The antibody covered a patch of strands and loops on a Trm112 family protein from Pseudomonas, where charged side chains lay beside leucines and a glycine-rich turn. All structures and outcomes here are computed predictions, and none was checked by experiment.

Target: MKCLICEHEAKALESGGPGLALRCRECGSYQVDERLLARLRLSGEILDEQQARTRLHFRRAGHQGLPLLDAADADLLQPRPLIHDWIRDISSC

Starting antibody Fv: VH: EVQLVESGGGLVQPGRSLRLSCTASGFDFSSSAMDWVRQAPGKGLEWVAEINSKRVNYHTEYAESVKGRFTISRDDSKSIVYLQMNSLRTEDTALYYCTRDPWNVKNGEETLDNGVWGKGTTVTVSS VL: DIQMTQSPSSVSASVGDRVTITCRASQSVEVYLNWYQQKPGKAPKLLIYKASTLQSGVPSRFSGSGSGTDFTLTISSLQPEDFASYFCQQDLTSPKTFGGGTKVEME

In silico complex, binder last:
Amino acid sequence: MKCLICEHEAKALESGGPGLALRCRECGSYQVDERLLARLRLSGEILDEQQARTRLHFRRAGHQGLPLLDAADADLLQPRPLIHDWIRDISSC
Amino acid sequence: EVQLVESGGGLVQPGRSLRLSCTASGFDFSSSAMDWVRQAPGKGLEWVAEINSKRVNYHTEYAESVKGRFTISRDDSKSIVYLQMNSLRTEDTALYYCTRDPWNVKNGEETLDNGVWGKGTTVTVSS
Amino acid sequence: DIQMTQSPSSVSASVGDRVTITCRASQSVEVYLNWYQQKPGKAPKLLIYKASTLQSGVPSRFSGSGSGTDFTLTISSLQPEDFASYFCQQDLTSPKTFGGGTKVEME
């Protein structure tokens, strides 16, 4: 599957709850609660990669488990970049 | 008790099709990723395909050797995972195992629960 | 794809011997390396996951070590039931890949 933060390859983990747990080689292992996950899927919004990674990094330092992104983290959401990123991607190839 | 029972193996000619089934019981099937792994006679293990749960939109992955020919699917209401094998080749001859991918998160740690493998079902592709 | 190279391909040993099997990955798999045991006519059985974590019900004579690319399975004192084939498997990324196996047989 794709990481919800950086969209690189990730592995889904079983968590016993309705949210999603995943292992991303780039972002580390983390959890997303059901409400934030549903919003990502319905709205097409994305998480700000740098802010999300920074927040997860700090949460790992203070916790004995996989850090969680939940509905209180909705400030990380942004619209998916439009045609400008596609033009840049074509130029980089 | 966790059980996986494979079926649908047999002898088929090259170019033909076969559908394998794996019936699961004793665990929360709908929340588990499921895999097929094969073992050619006297050879090592080769991962074939994986299908994730509904929570991951039933995301599938395939080994390059079977991509475009094999299709993994599941029926959560029946607790069955399928492997549709098209355009079979002699190198597809193997014992096919159904396996659960039991990676999960407990107390904030990634754990691998006791994995369960079926007994396998034999596929022989020969003229 | 990450290739797993396992050595030796076979070892002849006696009950009570210390047996060491190695597995090398073509790229780092971090700690996501599992060890399986397979007896003839049987499905593989998980012994060790995350390089060194012993699975429930597995005897303590089995141990694993390593991280990154180089991994070792050790049987400290071989028992009669330990004559089997052993496979490493990387589980960091798809495709999941297995080593070629090591057959441990009675001398």

Residues are numbered sequentially along each chain, not by an antibody scheme. Each design was compared with its parent, the best design up to that point.

## Design 1

The changes were heavy-chain N107T and light-chain Y32N and L92V. Predicted affinity worsened sharply. Light-chain Tyr32 and Leu92 had rested against target Arg23 and Arg25, respectively, while heavy-chain Asn107 had no stable contact. Smaller side chains may have covered the arginines poorly, but the variant could not be placed reliably on the target.

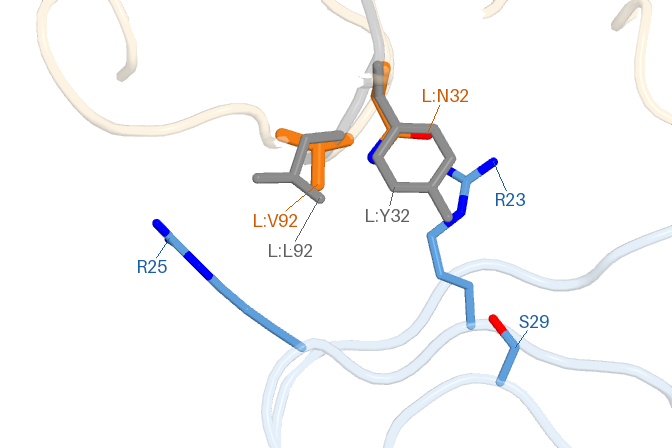
Light-chain Y32N and L92V overlaid on the parent's pose, with old side chains gray, new ones orange, and target Arg23, Arg25 and Ser29 blue. Dashes in these pictures mark polar contacts in a single prediction; the text goes by what most predictions agree on, which may be fewer bonds.

## Design 2

With heavy-chain S31L and E110Y and light-chain S94D, the binder was predicted to be far looser than the parent, and its position was uncertain. Both serines had only grazed the target. Heavy-chain Glu110, however, had packed against target Leu13, formed a salt bridge with Arg23 and hydrogen-bonded to Ser29. Tyrosine lacks the charge for that bridge, making it the leading suspect.

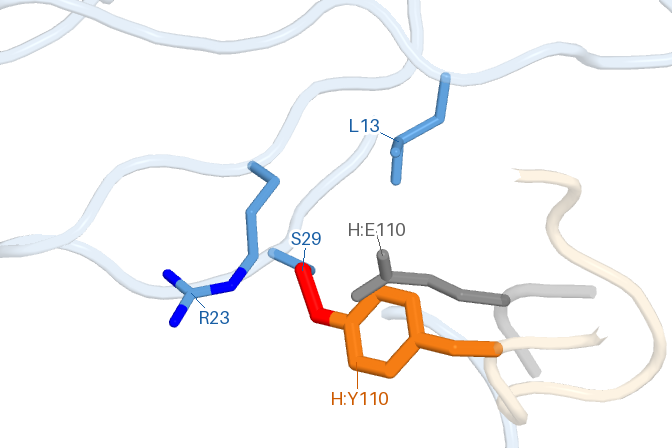
Heavy-chain E110Y beside target Leu13, Arg23 and Ser29.

## Design 3

If the binder took on heavy-chain S32R, N52W and R100I, its engagement was expected to be severely impaired. Target Glu14 had received a hydrogen bond from heavy-chain Ser32 and a salt bridge from heavy-chain Arg100. No convincing complex emerged, perhaps because both partners were replaced, or because tryptophan crowded target Ala12.

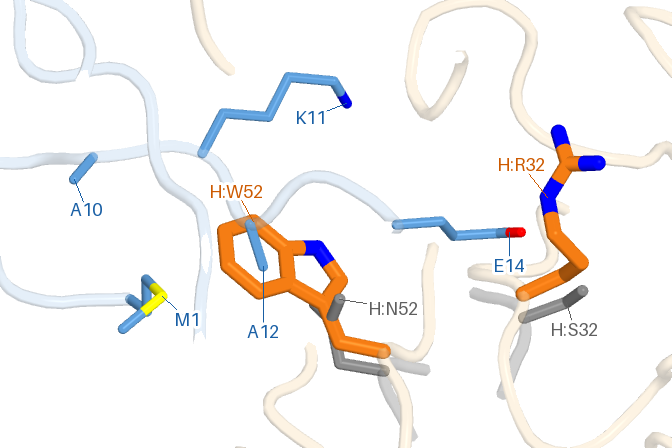
Heavy-chain N52W and S32R overlaid on the parent's pose near target Lys11, Ala12 and Glu14.

## Design 4

This design carried heavy-chain S31D, S32R and N104K. Predicted affinity was about unchanged, and the parent stayed. The new Arg32 and Lys104 lay against target Glu14, and heavy-chain Val105 gained contact with target Ser15, but heavy-chain Arg100 lost its salt bridge. Gains and losses may have cancelled. Arginine at heavy-chain position 32 was thus tolerable in this setting.

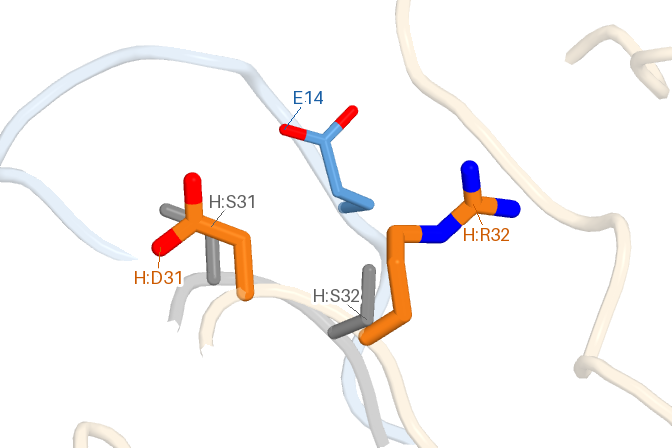
Heavy-chain S32R and S31D beside target Glu14.

## Design 5

Heavy-chain E110L with light-chain Y32E and T93K gave a binder modelled as much looser than the parent, with no dependable placement. Target Arg23 was deprived of both its salt-bridging glutamate and its neighbouring tyrosine ring. Light-chain Thr93, which had hydrogen-bonded to target Glu9, was also gone. Any of these losses could have contributed.

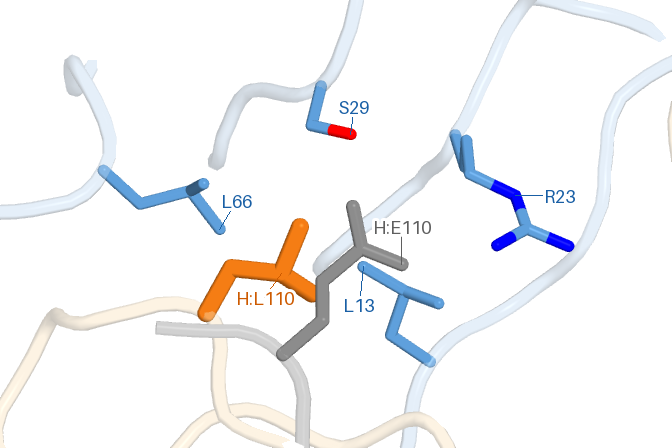
Heavy-chain E110L with target Leu13, Arg23, Ser29 and Leu66.

## Design 6

With heavy-chain N104V alone, engagement was expected to be enhanced. Valine packed against target Glu14, as asparagine had. The gains appeared elsewhere: heavy-chain Val105 reached target Ser15, and heavy-chain Arg55 reached target Pro18. A beta-branched side chain restricts the backbone, so valine may have steadied the CDR-H3 loop. This design became the parent.

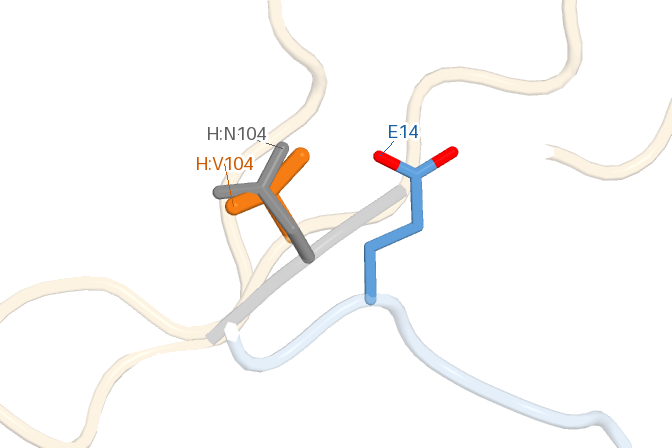
Heavy-chain N104V beside target Glu14.

## Design 7

The changes were heavy-chain S32H, D101K and G108Q. Predicted affinity fell steeply, leaving no trustworthy complex. In the parent, heavy-chain Ser32 hydrogen-bonded to target Glu14, and heavy-chain Gly108 paired backbone to backbone with target Leu66, a close approach that glutamine might obstruct. Heavy-chain Asp101 had no steady contact in this parent, but had originally paired with target Lys11, which could repel a lysine.

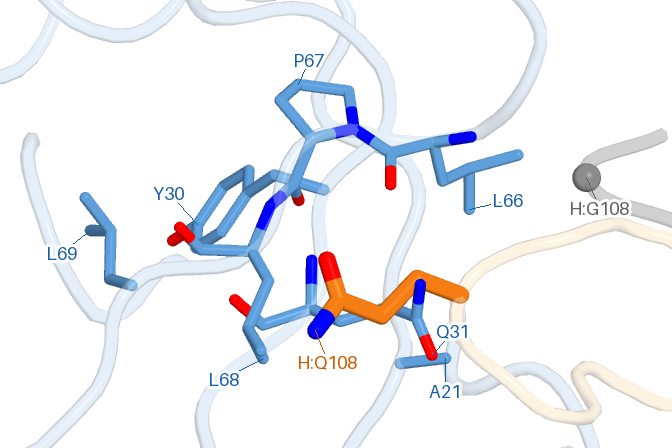
Heavy-chain G108Q overlaid on the parent's pose near target Gln31, Leu66 and Pro67.

## Design 8

With heavy-chain S32K and light-chain T93N and S94T, the binder was predicted to be looser than the parent. The lysine formed a salt bridge with target Glu14, but that glutamate lost its bridge to heavy-chain Arg100 and its backbone bond to heavy-chain Trp103. Both light-chain positions also gave up hydrogen bonds to target Glu9. The new ion pair apparently did not repay these losses.

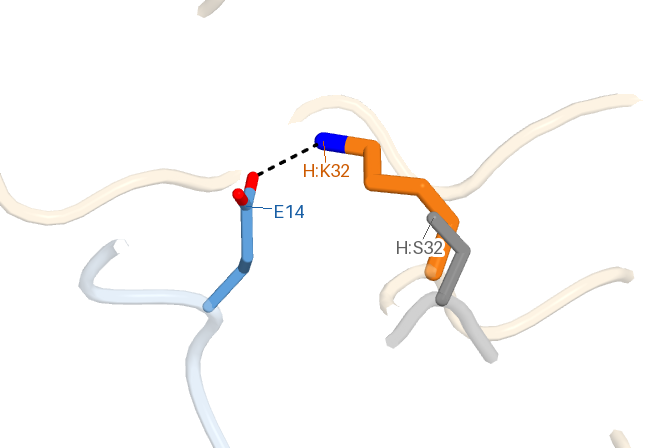
Heavy-chain S32K beside target Glu14.

## Design 9

If the binder took on heavy-chain R55F, V104N and L112F, its engagement was expected to strengthen. Heavy-chain Arg55 had hydrogen-bonded to the target backbone from Gly17 to Gly19. Phenylalanine instead lay on target Gly16 and Gly17, whose lack of side chains plausibly suits a flat ring. The restored heavy-chain Asn104 only brushed target Glu14, and heavy-chain Phe112 made no lasting contact.

Target Glu14 also switched heavy-chain partners, trading bonds with Ser32, Arg100 and Trp103 for hydrogen bonds with Asn52 and Ser53 and packing with Ala33. No single change could be credited, and all three passed into the new parent.

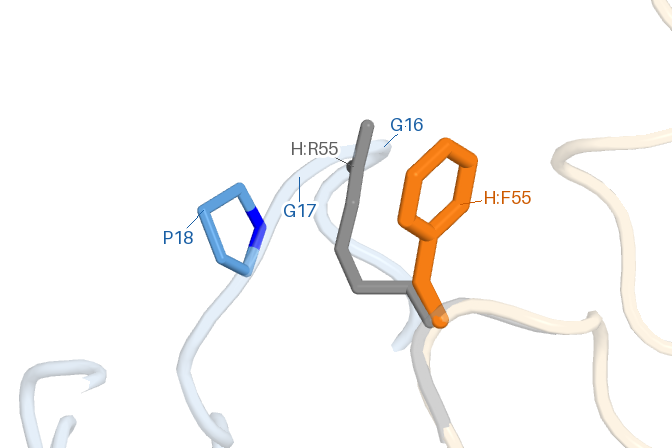
Heavy-chain R55F at target Gly16, Gly17 and Pro18, with the old binder overlaid on the new pose.

## Design 10

This design carried heavy-chain E50T and S53G and light-chain Y32R. Predicted affinity worsened greatly, and no clear binding mode remained. Heavy-chain Glu50 had formed a salt bridge with target Lys11, and heavy-chain Ser53 had hydrogen-bonded to target Glu14. Besides removing those side chains, the changes put a positive charge where tyrosine had met target Arg23, possibly adding repulsion.

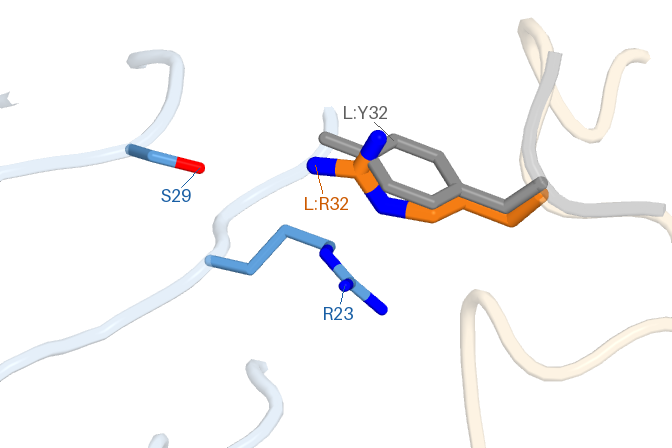
Light-chain Y32R overlaid on the parent's pose near target Arg23 and Ser29.

## Design 11

Heavy-chain S53Y, F55N and E110D gave a binder computed to be far looser than the parent, with no settled orientation. Tyrosine added bulk beside target Glu14, and asparagine removed the ring from the target's glycines. Aspartate kept the negative charge but may have been too short to serve target Arg23, Leu13 and Leu66 together. These effects could not be separated.

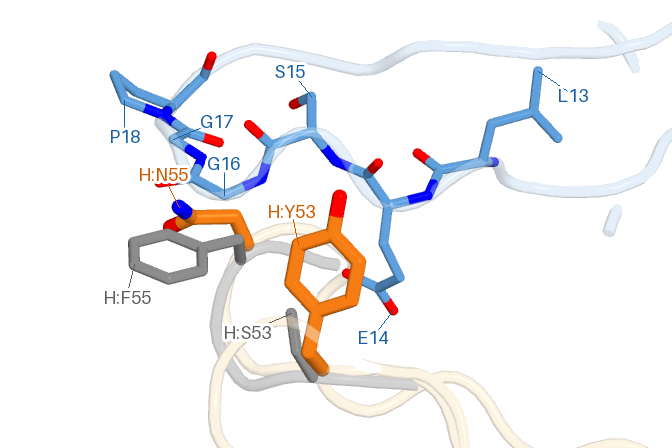
Heavy-chain F55N and S53Y overlaid on the parent's pose along target Leu13 to Pro18.

## Design 12

With heavy-chain T111V and light-chain E30D and L92G, engagement was expected to improve. Direct contacts did not explain this: the new Val111 and Asp30 had no steady partner, and Gly92 only skimmed target Arg23 and Arg25.

Removing the leucine may have let neighbours settle closer. Light-chain Gln27 now packed against target Arg25 and light-chain Asp91 against target Lys11, while heavy-chain Glu110 regained its hydrogen bond to target Ser29. Heavy-chain Glu50 lost its salt bridge. This design became the parent.

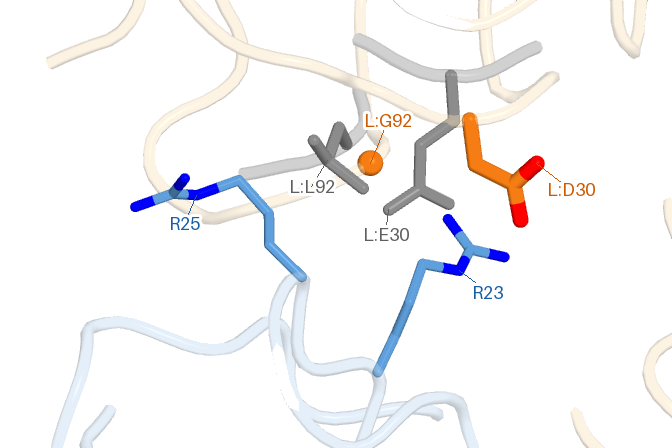
Light-chain L92G and E30D beside target Arg23 and Arg25.

## Design 13

The only change was light-chain P95Y. Predicted affinity was roughly maintained, and the parent was kept. The tyrosine made only glancing contact with target Glu9. Heavy-chain His59 gained a hydrogen bond to target Met1 and light-chain Ile2 met target Arg25, but light-chain Gln27, Asp91 and Thr93 lost contacts, suggesting an even trade.

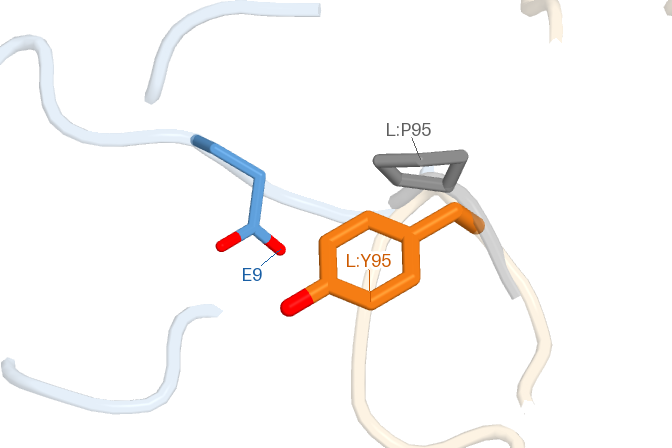
Light-chain P95Y beside target Glu9.

## Design 14

With heavy-chain S31P, the binder was predicted to be much looser than the parent and could not be positioned with confidence. Serine had scarcely touched target Glu14 and Gly16, so lost contacts explained little. Aspartate had been tolerated here in design 4. Proline constrains the backbone and lacks an amide hydrogen, so it probably distorted CDR-H1.

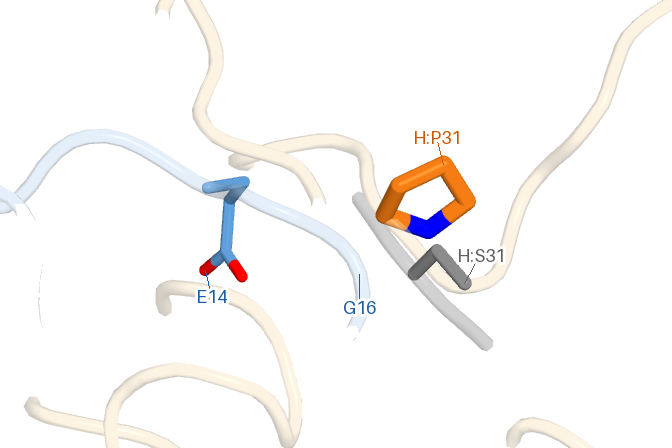
Heavy-chain S31P overlaid on the parent's pose near target Glu14 and Gly16.

## Design 15

If the binder took on heavy-chain H59M, W103Q and E110W, its engagement was expected to suffer badly. Heavy-chain His59 had rested on target Met1, and heavy-chain Trp103 on target Lys11 and Arg23. Aromatic faces suit such long cationic side chains, so losing Trp103 along with the salt bridge from heavy-chain Glu110 was a plausible cause, though no reliable structure showed it.

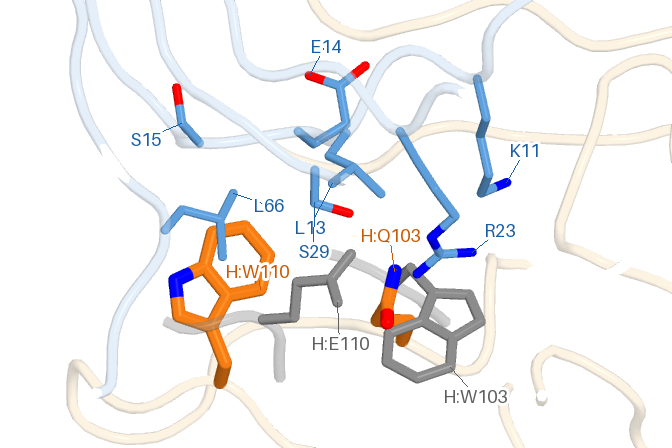
Heavy-chain E110W and W103Q overlaid on the parent's pose near target Lys11, Leu13, Arg23 and Ser29.

## Design 16

The changes were heavy-chain F55I and light-chain G92Y and K96Q. Predicted affinity worsened. Isoleucine left the glycines for target Leu20 and Leu37, and target Glu14 exchanged heavy-chain Ala33, Asn52 and Ser53 for Ser32. The new tyrosine packed against target Arg23, and glutamine removed a like charge near target Lys11. Those apparent gains may have been outweighed by the heavy-chain rearrangement.

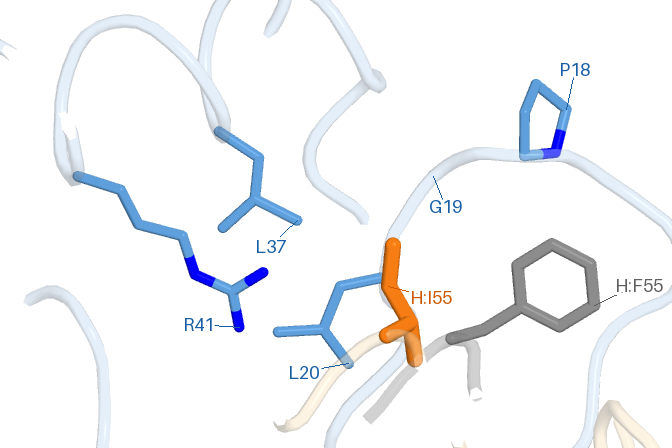
Heavy-chain F55I near target Leu20, Leu37 and Arg41, with the old binder overlaid on the new pose.

## What the predictions favored

Design 12 ranked best overall, far above the start, with a confidently modelled interface. It differed from the start by heavy-chain R55F, T111V and L112F and light-chain E30D and L92G.

Its sequence: VH: EVQLVESGGGLVQPGRSLRLSCTASGFDFSSSAMDWVRQAPGKGLEWVAEINSKFVNYHTEYAESVKGRFTISRDDSKSIVYLQMNSLRTEDTALYYCTRDPWNVKNGEEVFDNGVWGKGTTVTVSS VL: DIQMTQSPSSVSASVGDRVTITCRASQSVDVYLNWYQQKPGKAPKLLIYKASTLQSGVPSRFSGSGSGTDFTLTISSLQPEDFASYFCQQDGTSPKTFGGGTKVEME

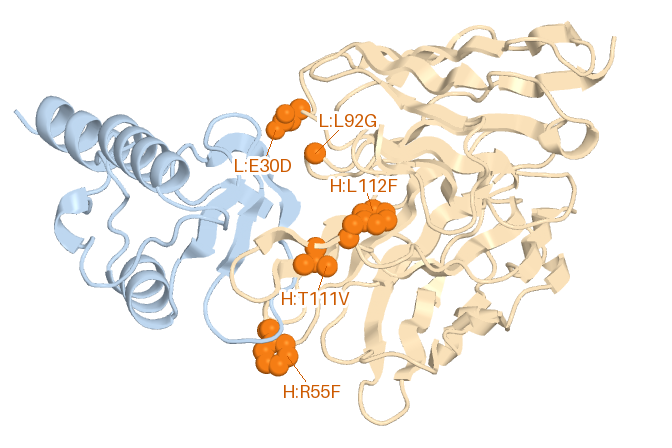
The whole final complex, with the target pale blue, the binder pale orange and side chains that differ from the start as orange spheres.

The predictions favored acids and aromatic rings around target Lys11 and Arg23, supplied by heavy-chain Asp101, Trp103 and Glu110 and light-chain Tyr32 and Asp91. Around target Glu14 they favored compact side chains, with heavy-chain Ala33 packing and Asn52 and Ser53 hydrogen-bonding. Heavy-chain Phe55 laid a ring over the target's glycines, while heavy-chain Val105 and Gly108 held the target backbone. Glycine at light-chain position 92 was favored as part of a combination.

The predictions argued against proline at heavy-chain position 31, and showed no gain from designs adding positive charge near target Glu14. Every design that replaced heavy-chain Glu110 or light-chain Tyr32 ranked far worse. Other changes always accompanied those replacements, but the pattern favored keeping both a full-length glutamate and an aromatic ring against target Arg23.